Stepwise changes to an antibody Fv against a bacterial sigma factor

The target is a bacterial sigma factor, with this sequence: MSGSASDLQQLYLDHHGWLHGWLRQRMGCSHNAADLAQDTFLRLLSKERDLSPLRDPRAYLSTIAHSLLVNHWRRQAIERAYLQGQSLQ

The starting Fv, numbered sequentially along each chain: VH: EVQLVESGGGLVQPGGSLRLSCAASGFIVSLYEIHWVRQAPGKGLEWVASIFALGGITSYADSVKGRFTISADTSKNTAYLQMNSLRAEDTAVYYCARDGGKDYSSGTLIIAIAYWGQGTLVTVSS VL: DIQMTQSPSSLSASVGDRVTITCRASQSIGFLLAWYQQKPGKAPKLLIYSADDLQSGVPSRFSGSRSGTDFTLTISSLQPEDFATYYCQQMYSGGGQYTFGQGTKVEIK

Backbone model:
Amino acid sequence: MSGSASDLQQLYLDHHGWLHGWLRQRMGCSHNAADLAQDTFLRLLSKERDLSPLRDPRAYLSTIAHSLLVNHWRRQAIERAYLQGQSLQ
Amino acid sequence: EVQLVESGGGLVQPGGSLRLSCAASGFIVSLYEIHWVRQAPGKGLEWVASIFALGGITSYADSVKGRFTISADTSKNTAYLQMNSLRAEDTAVYYCARDGGKDYSSGTLIIAIAYWGQGTLVTVSS
Amino acid sequence: DIQMTQSPSSLSASVGDRVTITCRASQSIGFLLAWYQQKPGKAPKLLIYSADDLQSGVPSRFSGSRSGTDFTLTISSLQPEDFATYYCQQMYSGGGQYTFGQGTKVEIK
């Protein structure tokens, strides 16, 4: 029980800064990048029941972060089109 | 509803070219990850390529790199797979598919290929 | 490249049986695994995502589980409409690929 939480904490400490940078390069906004980095780790916390040692933790994190980033961009594109009076269909 | 309709399959000679189309309805194609997945007769599924057009991101299986190009045309709400230098082992049913995205009703992010077309057959034979 | 080894390659079962299909990843992929059902001449259908989350509209007799790099699809009481081929797929994309297992055909006994 505490082992899994400790593993996630160590994963955060080792990789959060890198993930934030990875997201910032793609988003161009430090605040949005920090939010998505946090959301990536929150998803791991809410989902992990069995955390095996990862061969490439950054590839794992970036896979989840990519999915969140795609959703972030989709929502922004929809909102931008709505504010300009365009209808997305 | 969400629909994907493939077209453009047919018989082609080895070394030839073919362009598959994936007409989407019920969603905007550039806002989602679109995948091509193929299945050779009597065989399993093989992922081929993906595109997230809004982010300018494409990926390819090693077996098709340099020969296949995935693209999207938002004005036609259609994704494409341009297949060049075709080989006999490219013979398959080609499915167009879309990621799950975020489920609005639950707020859940679905990291999977959730919506599939019915496929189009490509036969590479002399 | 992440290999997904699926077992068994085929099985025979009767209506009402509990069916278990296993998929093993060649490296850790966390929870990033999906299960699909495919009937002859039809496109695949998503059943399970994120190892154990049930897709909308999928009957509750389907469930997924994970232990390390071993993933299991369970059908608690097999129905006539469940005779199909089942595939796992890793969604980890650590090498830019989304590889499938080779499939498990579930046949009527």

All structures and binding effects described here are computed predictions, and none has been measured.

The first step changes VH Tyr32 to Asp and VH Gly55 to Phe. The tyrosine rests against target Arg74, while the glycine only grazes target Trp73. The pair scores far below the starting design, which remains the current lead. No reliable pose emerges, so contacts cannot explain the drop or assign it to either change.

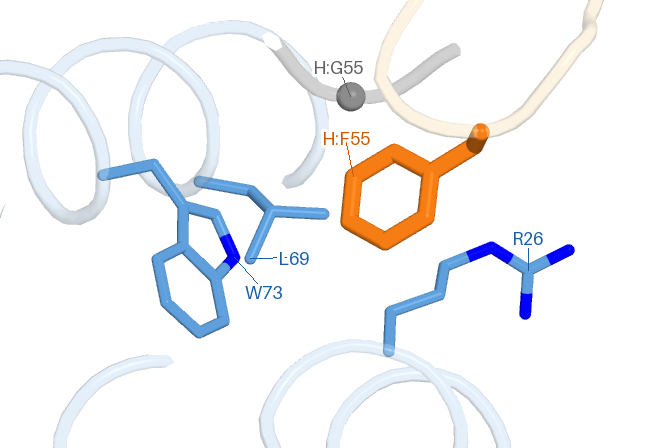
VH Gly55 to Phe near target Arg26, Leu69 and Trp73, with the old residue in gray, the new one in orange and the target's residues in blue. Only one of the repeated predictions is pictured each time, with dashes for its possible hydrogen bonds; some don't hold up in repeat predictions, and the text doesn't count them.

Next, VH Leu109, which lies against target Ser67 and Leu68, changes to Trp. Predicted binding is reduced, and the leucine stays. The bulky indole may not fit against this helix, but the modelled complex is too uncertain to show that.

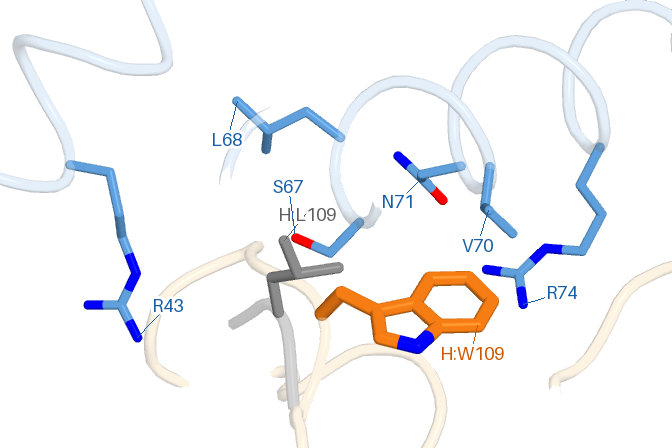
VH Leu109 to Trp, with target Arg43, Ser67, Leu68 and Asn71.

Step three changes VL Ser28 to Met and VL Gly94 to Phe. The serine contacts target Leu54, and the glycine lightly brushes target Ala59. The score is essentially unchanged, so neither is kept. The phenylalanine meets target Trp22, Thr63 and His66 and makes a backbone hydrogen bond to Thr63, while the methionine only skims Leu54 and its neighbors. A gain at one site may offset a loss at the other.

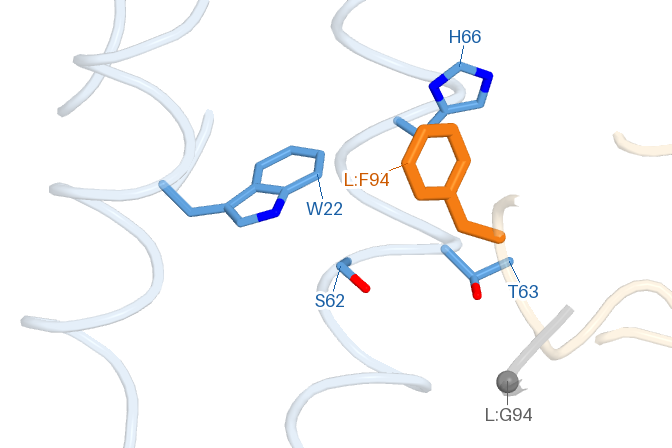
VL Gly94 to Phe near target Trp22, Thr63 and His66, with the old binder laid onto the new pose.

Step four combines VH Gly55 to Lys with VH Gly101 to Asp. The first glycine just reaches target Trp73, and the second, in CDR-H3, has no steady target contact. This design is superior by the score and becomes the current lead, carrying both changes forward. The new lysine lies against Trp73, and VH Lys102 gains contact with target Ser67, though the aspartate has no steady partner. Laying lysine's methylene groups on the indole is a plausible benefit, but this step cannot separate the two changes.

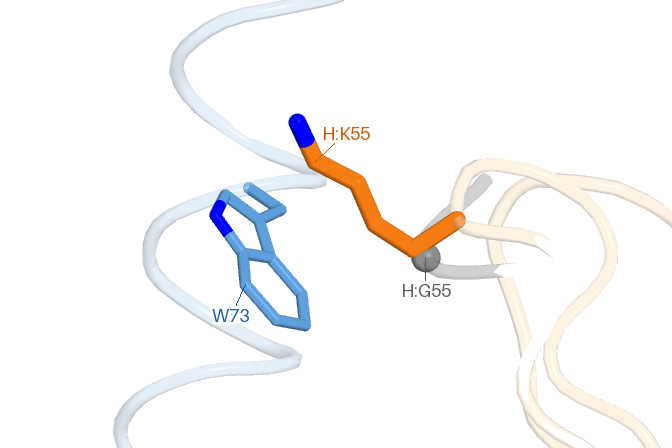
VH Gly55 to Lys beside target Trp73.

In step five, VH Asp99 changes to Glu and VL Gly30 to Ala. Both make only glancing contacts, the aspartate with target Val70 and the glycine with target Glu48, Leu54 and Tyr60. The pair is predicted to weaken binding greatly and is dropped. The glutamate forms a salt bridge with target Arg74, and the alanine rests on Tyr60. However, VL Gln27 loses target Arg55, VL Ser28 loses Leu54, and VL Tyr92 loses its hydrogen bond to the backbone of target Asp56. Even small additions may shift neighboring loops enough to outweigh a new salt bridge.

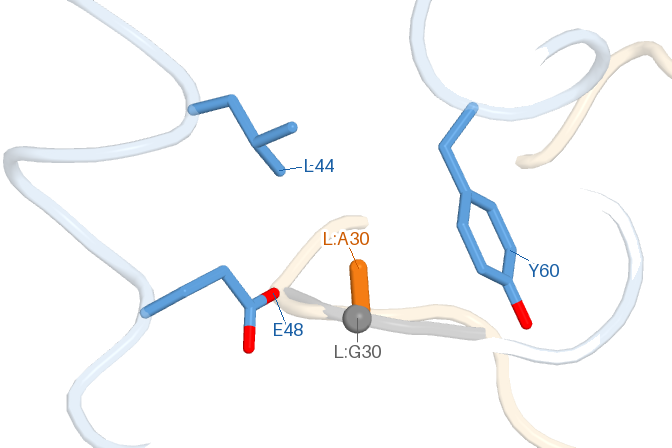
VL Gly30 to Ala, with target Leu44, Glu48 and Tyr60.

Step six changes VL Ser28 to Asn and VL Gly30 to Phe, both in CDR-L1. The serine sits against target Leu54, and the glycine skims target Glu48, Leu54 and Tyr60. The result scores far below the current lead. The phenylalanine presses on those same residues, but the asparagine hardly reaches Leu54. VL Gln27 loses target Arg55, while VH Ile57 and VH Lys102 lose target Trp73 and Ser67, respectively. Together with the alanine result, this suggests there is little room for a side chain at VL position 30, although neither replacement is tested alone.

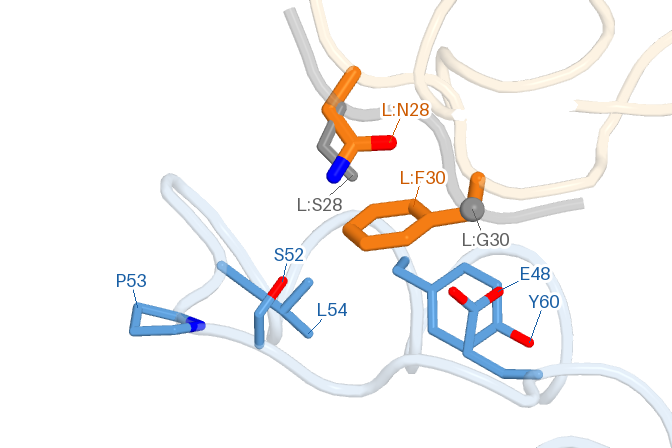
VL Gly30 to Phe and VL Ser28 to Asn, with target Glu48, Leu54 and Tyr60.

The next step changes VL Phe31 to Glu and VL Ser50 to Lys. The phenylalanine nestles among target Leu44, Lys47, Glu48, Tyr60 and Ile64, with a backbone hydrogen bond to Glu48, and the serine has a backbone hydrogen bond to Lys47. Predicted binding is reduced, so the current lead stands. The glutamate offers only a hydrogen bond to Tyr60, the lysine sits near the like charge of target Arg43, and VL Arg66 loses its salt bridge to Glu48. Lost nonpolar packing and charge repulsion could both contribute.

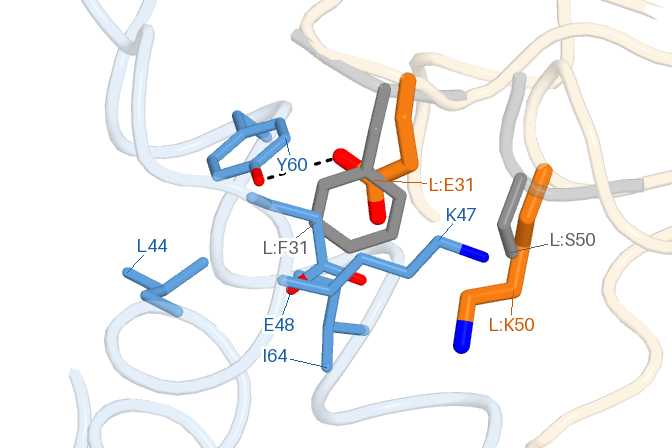
VL Phe31 to Glu and VL Ser50 to Lys, with target Leu44, Lys47, Glu48, Tyr60 and Ile64.

Step eight changes only VH Lys55, which lies on target Trp73, to Leu. The variant is inferior by the score, and the lysine is retained. Leucine still contacts Trp73, but VH Phe52 and VH Ile57 no longer do, and VH Leu31 trades its packing on target Arg74 for target Ala77. A branched side chain may disturb the cluster around the tryptophan where a slender, flexible one fits.

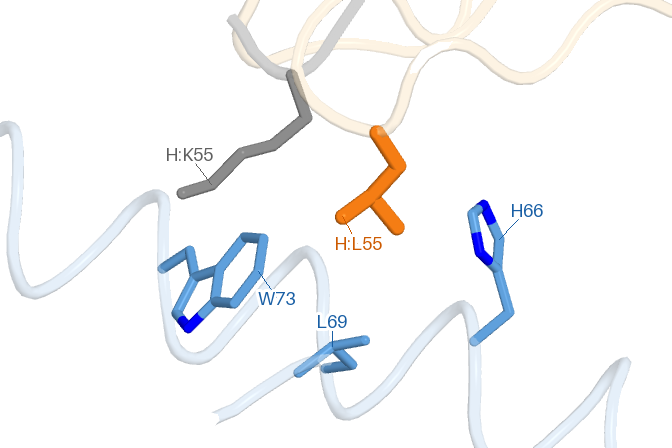
VH Lys55 to Leu, with target His66, Leu69 and Trp73.

VH Ile111, a CDR-H3 residue resting on target Ser67, then changes to Lys. This is predicted to weaken binding and is not kept. The lysine only brushes target Thr63, His66 and Ser67, and other VH residues lose packing against target Ser67, Leu68 and Arg74. The site probably favors a compact nonpolar group over a charge with no acidic partner.

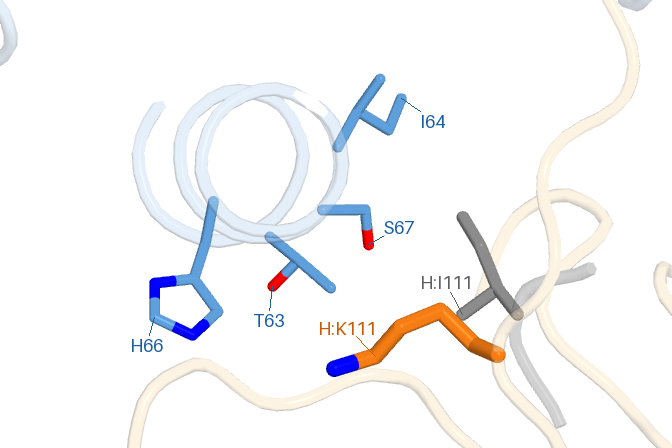
VH Ile111 to Lys, with target Thr63, Ile64, His66 and Ser67.

Step ten changes VH Leu31 to Asp. The leucine lies against target Arg74 and Ile78 and makes a backbone hydrogen bond to Arg74. The variant scores below the current lead and is set aside. The aspartate touches Arg74 without forming a salt bridge, the hydrogen bond and Ile78 contact disappear, and VH Ile28 loses target Leu88. Placing an acid near an arginine apparently does not repay the lost nonpolar surface here.

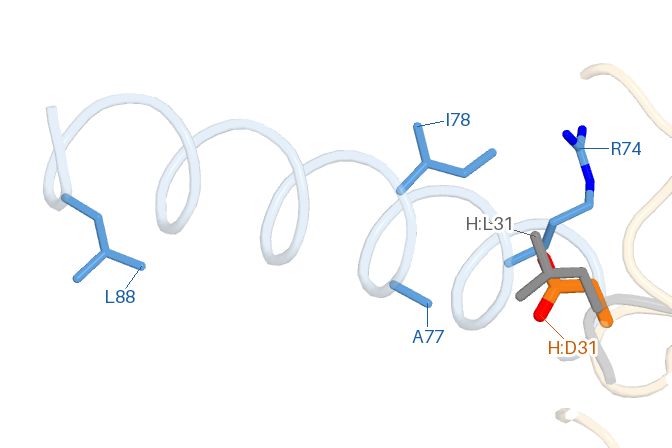
VH Leu31 to Asp, with target Arg74, Ala77, Ile78 and Leu88.

Step eleven changes VH Glu33 to Tyr and VH Lys102 to Tyr. The glutamate hydrogen bonds to target His66, and the lysine lies along target Ser67 and Asn71. Predicted binding is improved, and both changes enter the current lead. VH Tyr33 preserves the hydrogen bond and adds packing on His66 and target Val70, while VH Tyr102 rests on Asn71. VH Asp101, introduced earlier, now forms a salt bridge with target Arg74, although VH Ile57 loses target Trp73. The added packing and the salt bridge are likely contributors, but neither tyrosine can be credited alone.

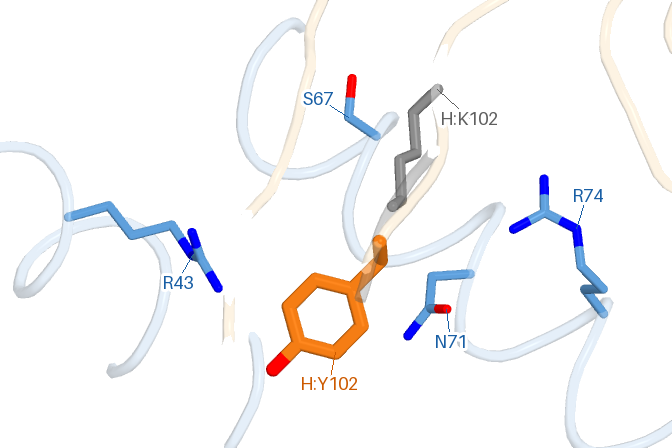
VH Lys102 to Tyr, with target Arg43, Ser67, Asn71 and Arg74.

In step twelve, VL Tyr92 changes to Leu. This CDR-L3 tyrosine contacts target Tyr60 and hydrogen bonds to the backbone of target Asp56. The variant scores above the current lead and replaces it. Leucine gives up the hydrogen bond but sits against both target Ala59 and Tyr60. A snug aliphatic fit on this helix seems to be worth more than the polar contact.

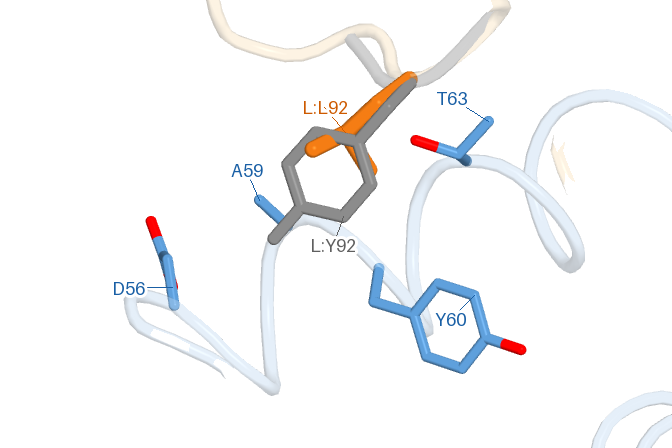
VL Tyr92 to Leu, with target Asp56, Ala59, Tyr60 and Thr63.

Step thirteen pairs VH Tyr33 to His with VL Ile29 to Leu. The tyrosine hydrogen bonds to target His66 and lies against it and target Val70, while the isoleucine grazes target Tyr60. Predicted binding is about the same, and the current lead is retained. Both new residues reproduce the old contacts. Elsewhere, VL Ser28 gains a hydrogen bond to the backbone of target Ser52, and VH Leu54 loses target Ala77. Either hydrogen-bonding ring appears to serve at VH position 33.

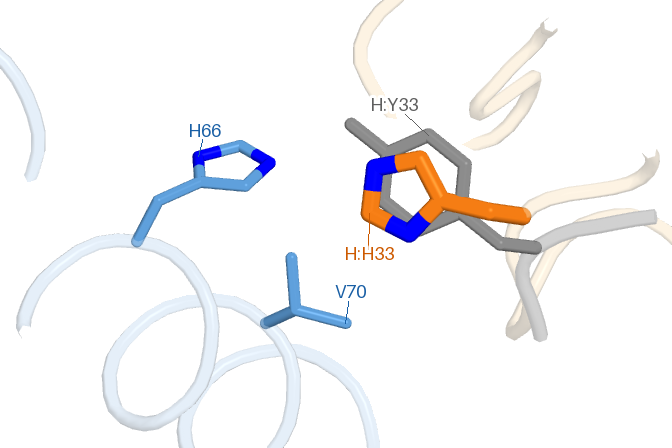
VH Tyr33 to His beside target His66 and Val70.

Step fourteen changes VH Leu109 to Phe and VL Phe31 to Leu. The VH leucine contacts target Arg43, Ser67 and Leu68, and the VL phenylalanine spans target Leu44, Lys47, Glu48, Tyr60 and Ile64. By the score the pair is inferior, and it is dropped. VH Phe109 loses Ser67, VL Leu31 keeps only Lys47 and Glu48, and VL Ser50 loses its backbone hydrogen bond to Lys47. Leucine may be too small for the VL site, and a ring may fit the VH site poorly, as the earlier tryptophan also suggests.

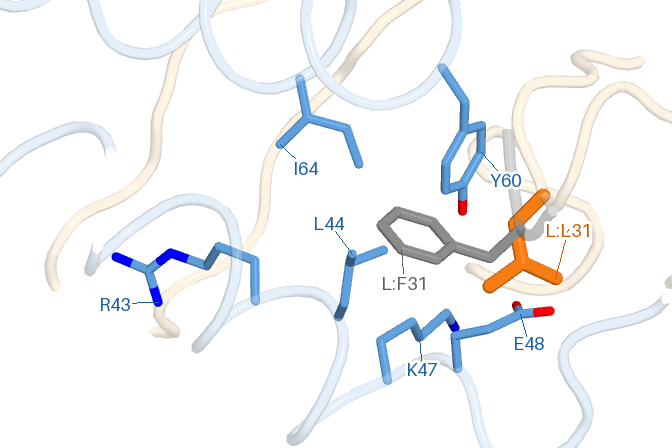
VL Phe31 to Leu, with target Leu44, Lys47, Glu48, Tyr60 and Ile64.

Next, VH Tyr102 changes to Glu and VL Asp53 to Thr. The tyrosine rests on target Asn71, and the aspartate forms a salt bridge with target Lys47. The variant scores about level with the current lead and is not adopted. The glutamate makes salt bridges with target Arg43 and Arg75, while the threonine holds Lys47 by a hydrogen bond. Charge pairs gained on one side may balance the packing and charge pair given up.

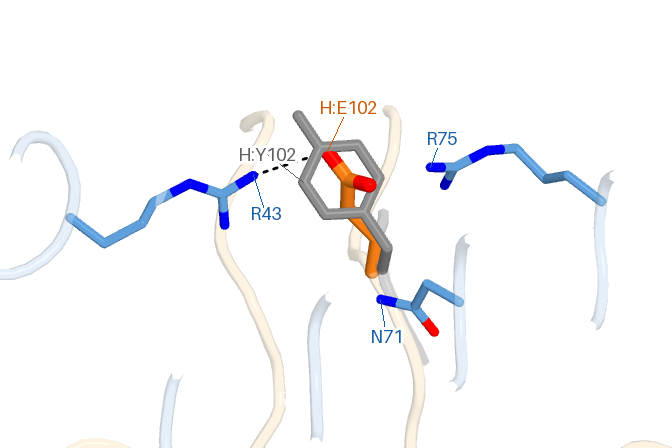
VH Tyr102 to Glu, with target Arg43, Asn71 and Arg75.

Step sixteen changes VH Leu54 to Gly and VH Lys55 to Leu. Both CDR-H2 residues lie against target Trp73, and the leucine also reaches target Ala77. Predicted binding is sharply reduced, so neither change is kept. VH Leu55 maintains contact with Trp73, but the glycine scarcely reaches it, and VH Tyr33 loses target Val70. The drop is larger than for VH Lys55 to Leu alone in an earlier lead, which suggests that the VH Leu54 side chain matters too.

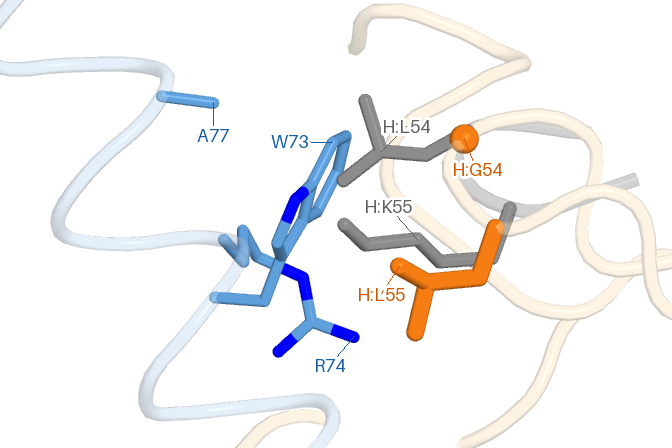
VH Leu54 to Gly and VH Lys55 to Leu, with target Trp73, Arg74 and Ala77.

Step seventeen changes VL Leu32 to Ile and VL Leu92 to Ala. The first leucine contacts target Tyr60 and Thr63, and the second target Ala59 and Tyr60. The pair is predicted to weaken binding and is not carried forward. The isoleucine keeps the same partners, but the alanine only skims Ala59 and Thr63, and VL Ser93 loses its backbone hydrogen bond to Thr63. Alanine is probably too short, though a cost from isoleucine's different branching cannot be excluded.

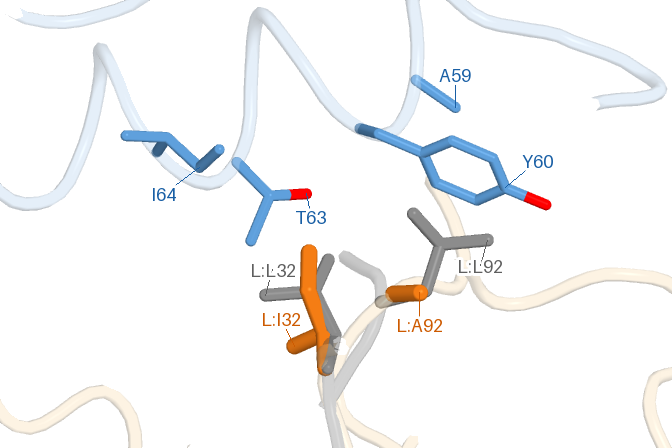
VL Leu32 to Ile and VL Leu92 to Ala, with target Ala59, Tyr60, Thr63 and Ile64.

The best design overall is the lead from step twelve, which scores far above the start and has a confidently predicted interface. It carries VH Glu33 to Tyr, VH Gly55 to Lys, VH Gly101 to Asp, VH Lys102 to Tyr and VL Tyr92 to Leu.

Its sequence: VH: EVQLVESGGGLVQPGGSLRLSCAASGFIVSLYYIHWVRQAPGKGLEWVASIFALKGITSYADSVKGRFTISADTSKNTAYLQMNSLRAEDTAVYYCARDGDYDYSSGTLIIAIAYWGQGTLVTVSS VL: DIQMTQSPSSLSASVGDRVTITCRASQSIGFLLAWYQQKPGKAPKLLIYSADDLQSGVPSRFSGSRSGTDFTLTISSLQPEDFATYYCQQMLSGGGQYTFGQGTKVEIK

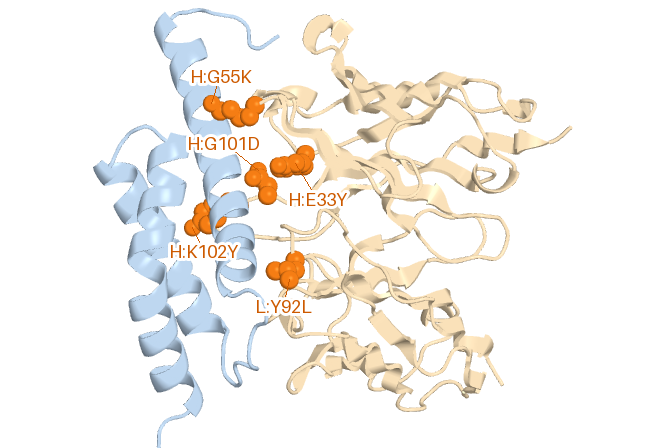
The whole final complex, with the target in pale blue, the binder in pale orange and the side chains that differ from the start as orange spheres.

Against this target, the predictions favor well-fitted nonpolar and aromatic side chains along the helical surface from Ala59 to Ile78. In VH, that means Leu31 against target Arg74 and Ile78, a hydrogen-bonding ring such as Tyr or His at position 33 against target His66 and Val70, and aliphatic Leu109 and Ile111 around target Ser67. Target Trp73 is best served by VH Phe52, Leu54 and Lys55 together. VH Asp101 pairs with target Arg74, while VH position 102 appears to accept either Tyr or Glu.

In VL, the predictions favor a broad aromatic side chain at position 31 spanning target Leu44, Tyr60 and Ile64, leucines at positions 32 and 92 around target Tyr60, and probably glycine at position 30. Polar contacts complete the modelled interface, with VL Asp52 and Asp53 at target Lys47, VL Arg66 at target Glu48 and VL Ser93 at target Thr63.

The predictions disfavor charges in place of the nonpolar VH Leu31 and VH Ile111, aromatic bulk at VH position 109 and leucine at VH position 55. On the weaker evidence of paired changes, they also disfavor replacing VL Phe31, enlarging VL Gly30 and trimming VH Leu54 or VL Leu92. A new contact is worth judging alongside what its neighbors lose, since added packing or a new salt bridge often leaves predicted binding no stronger.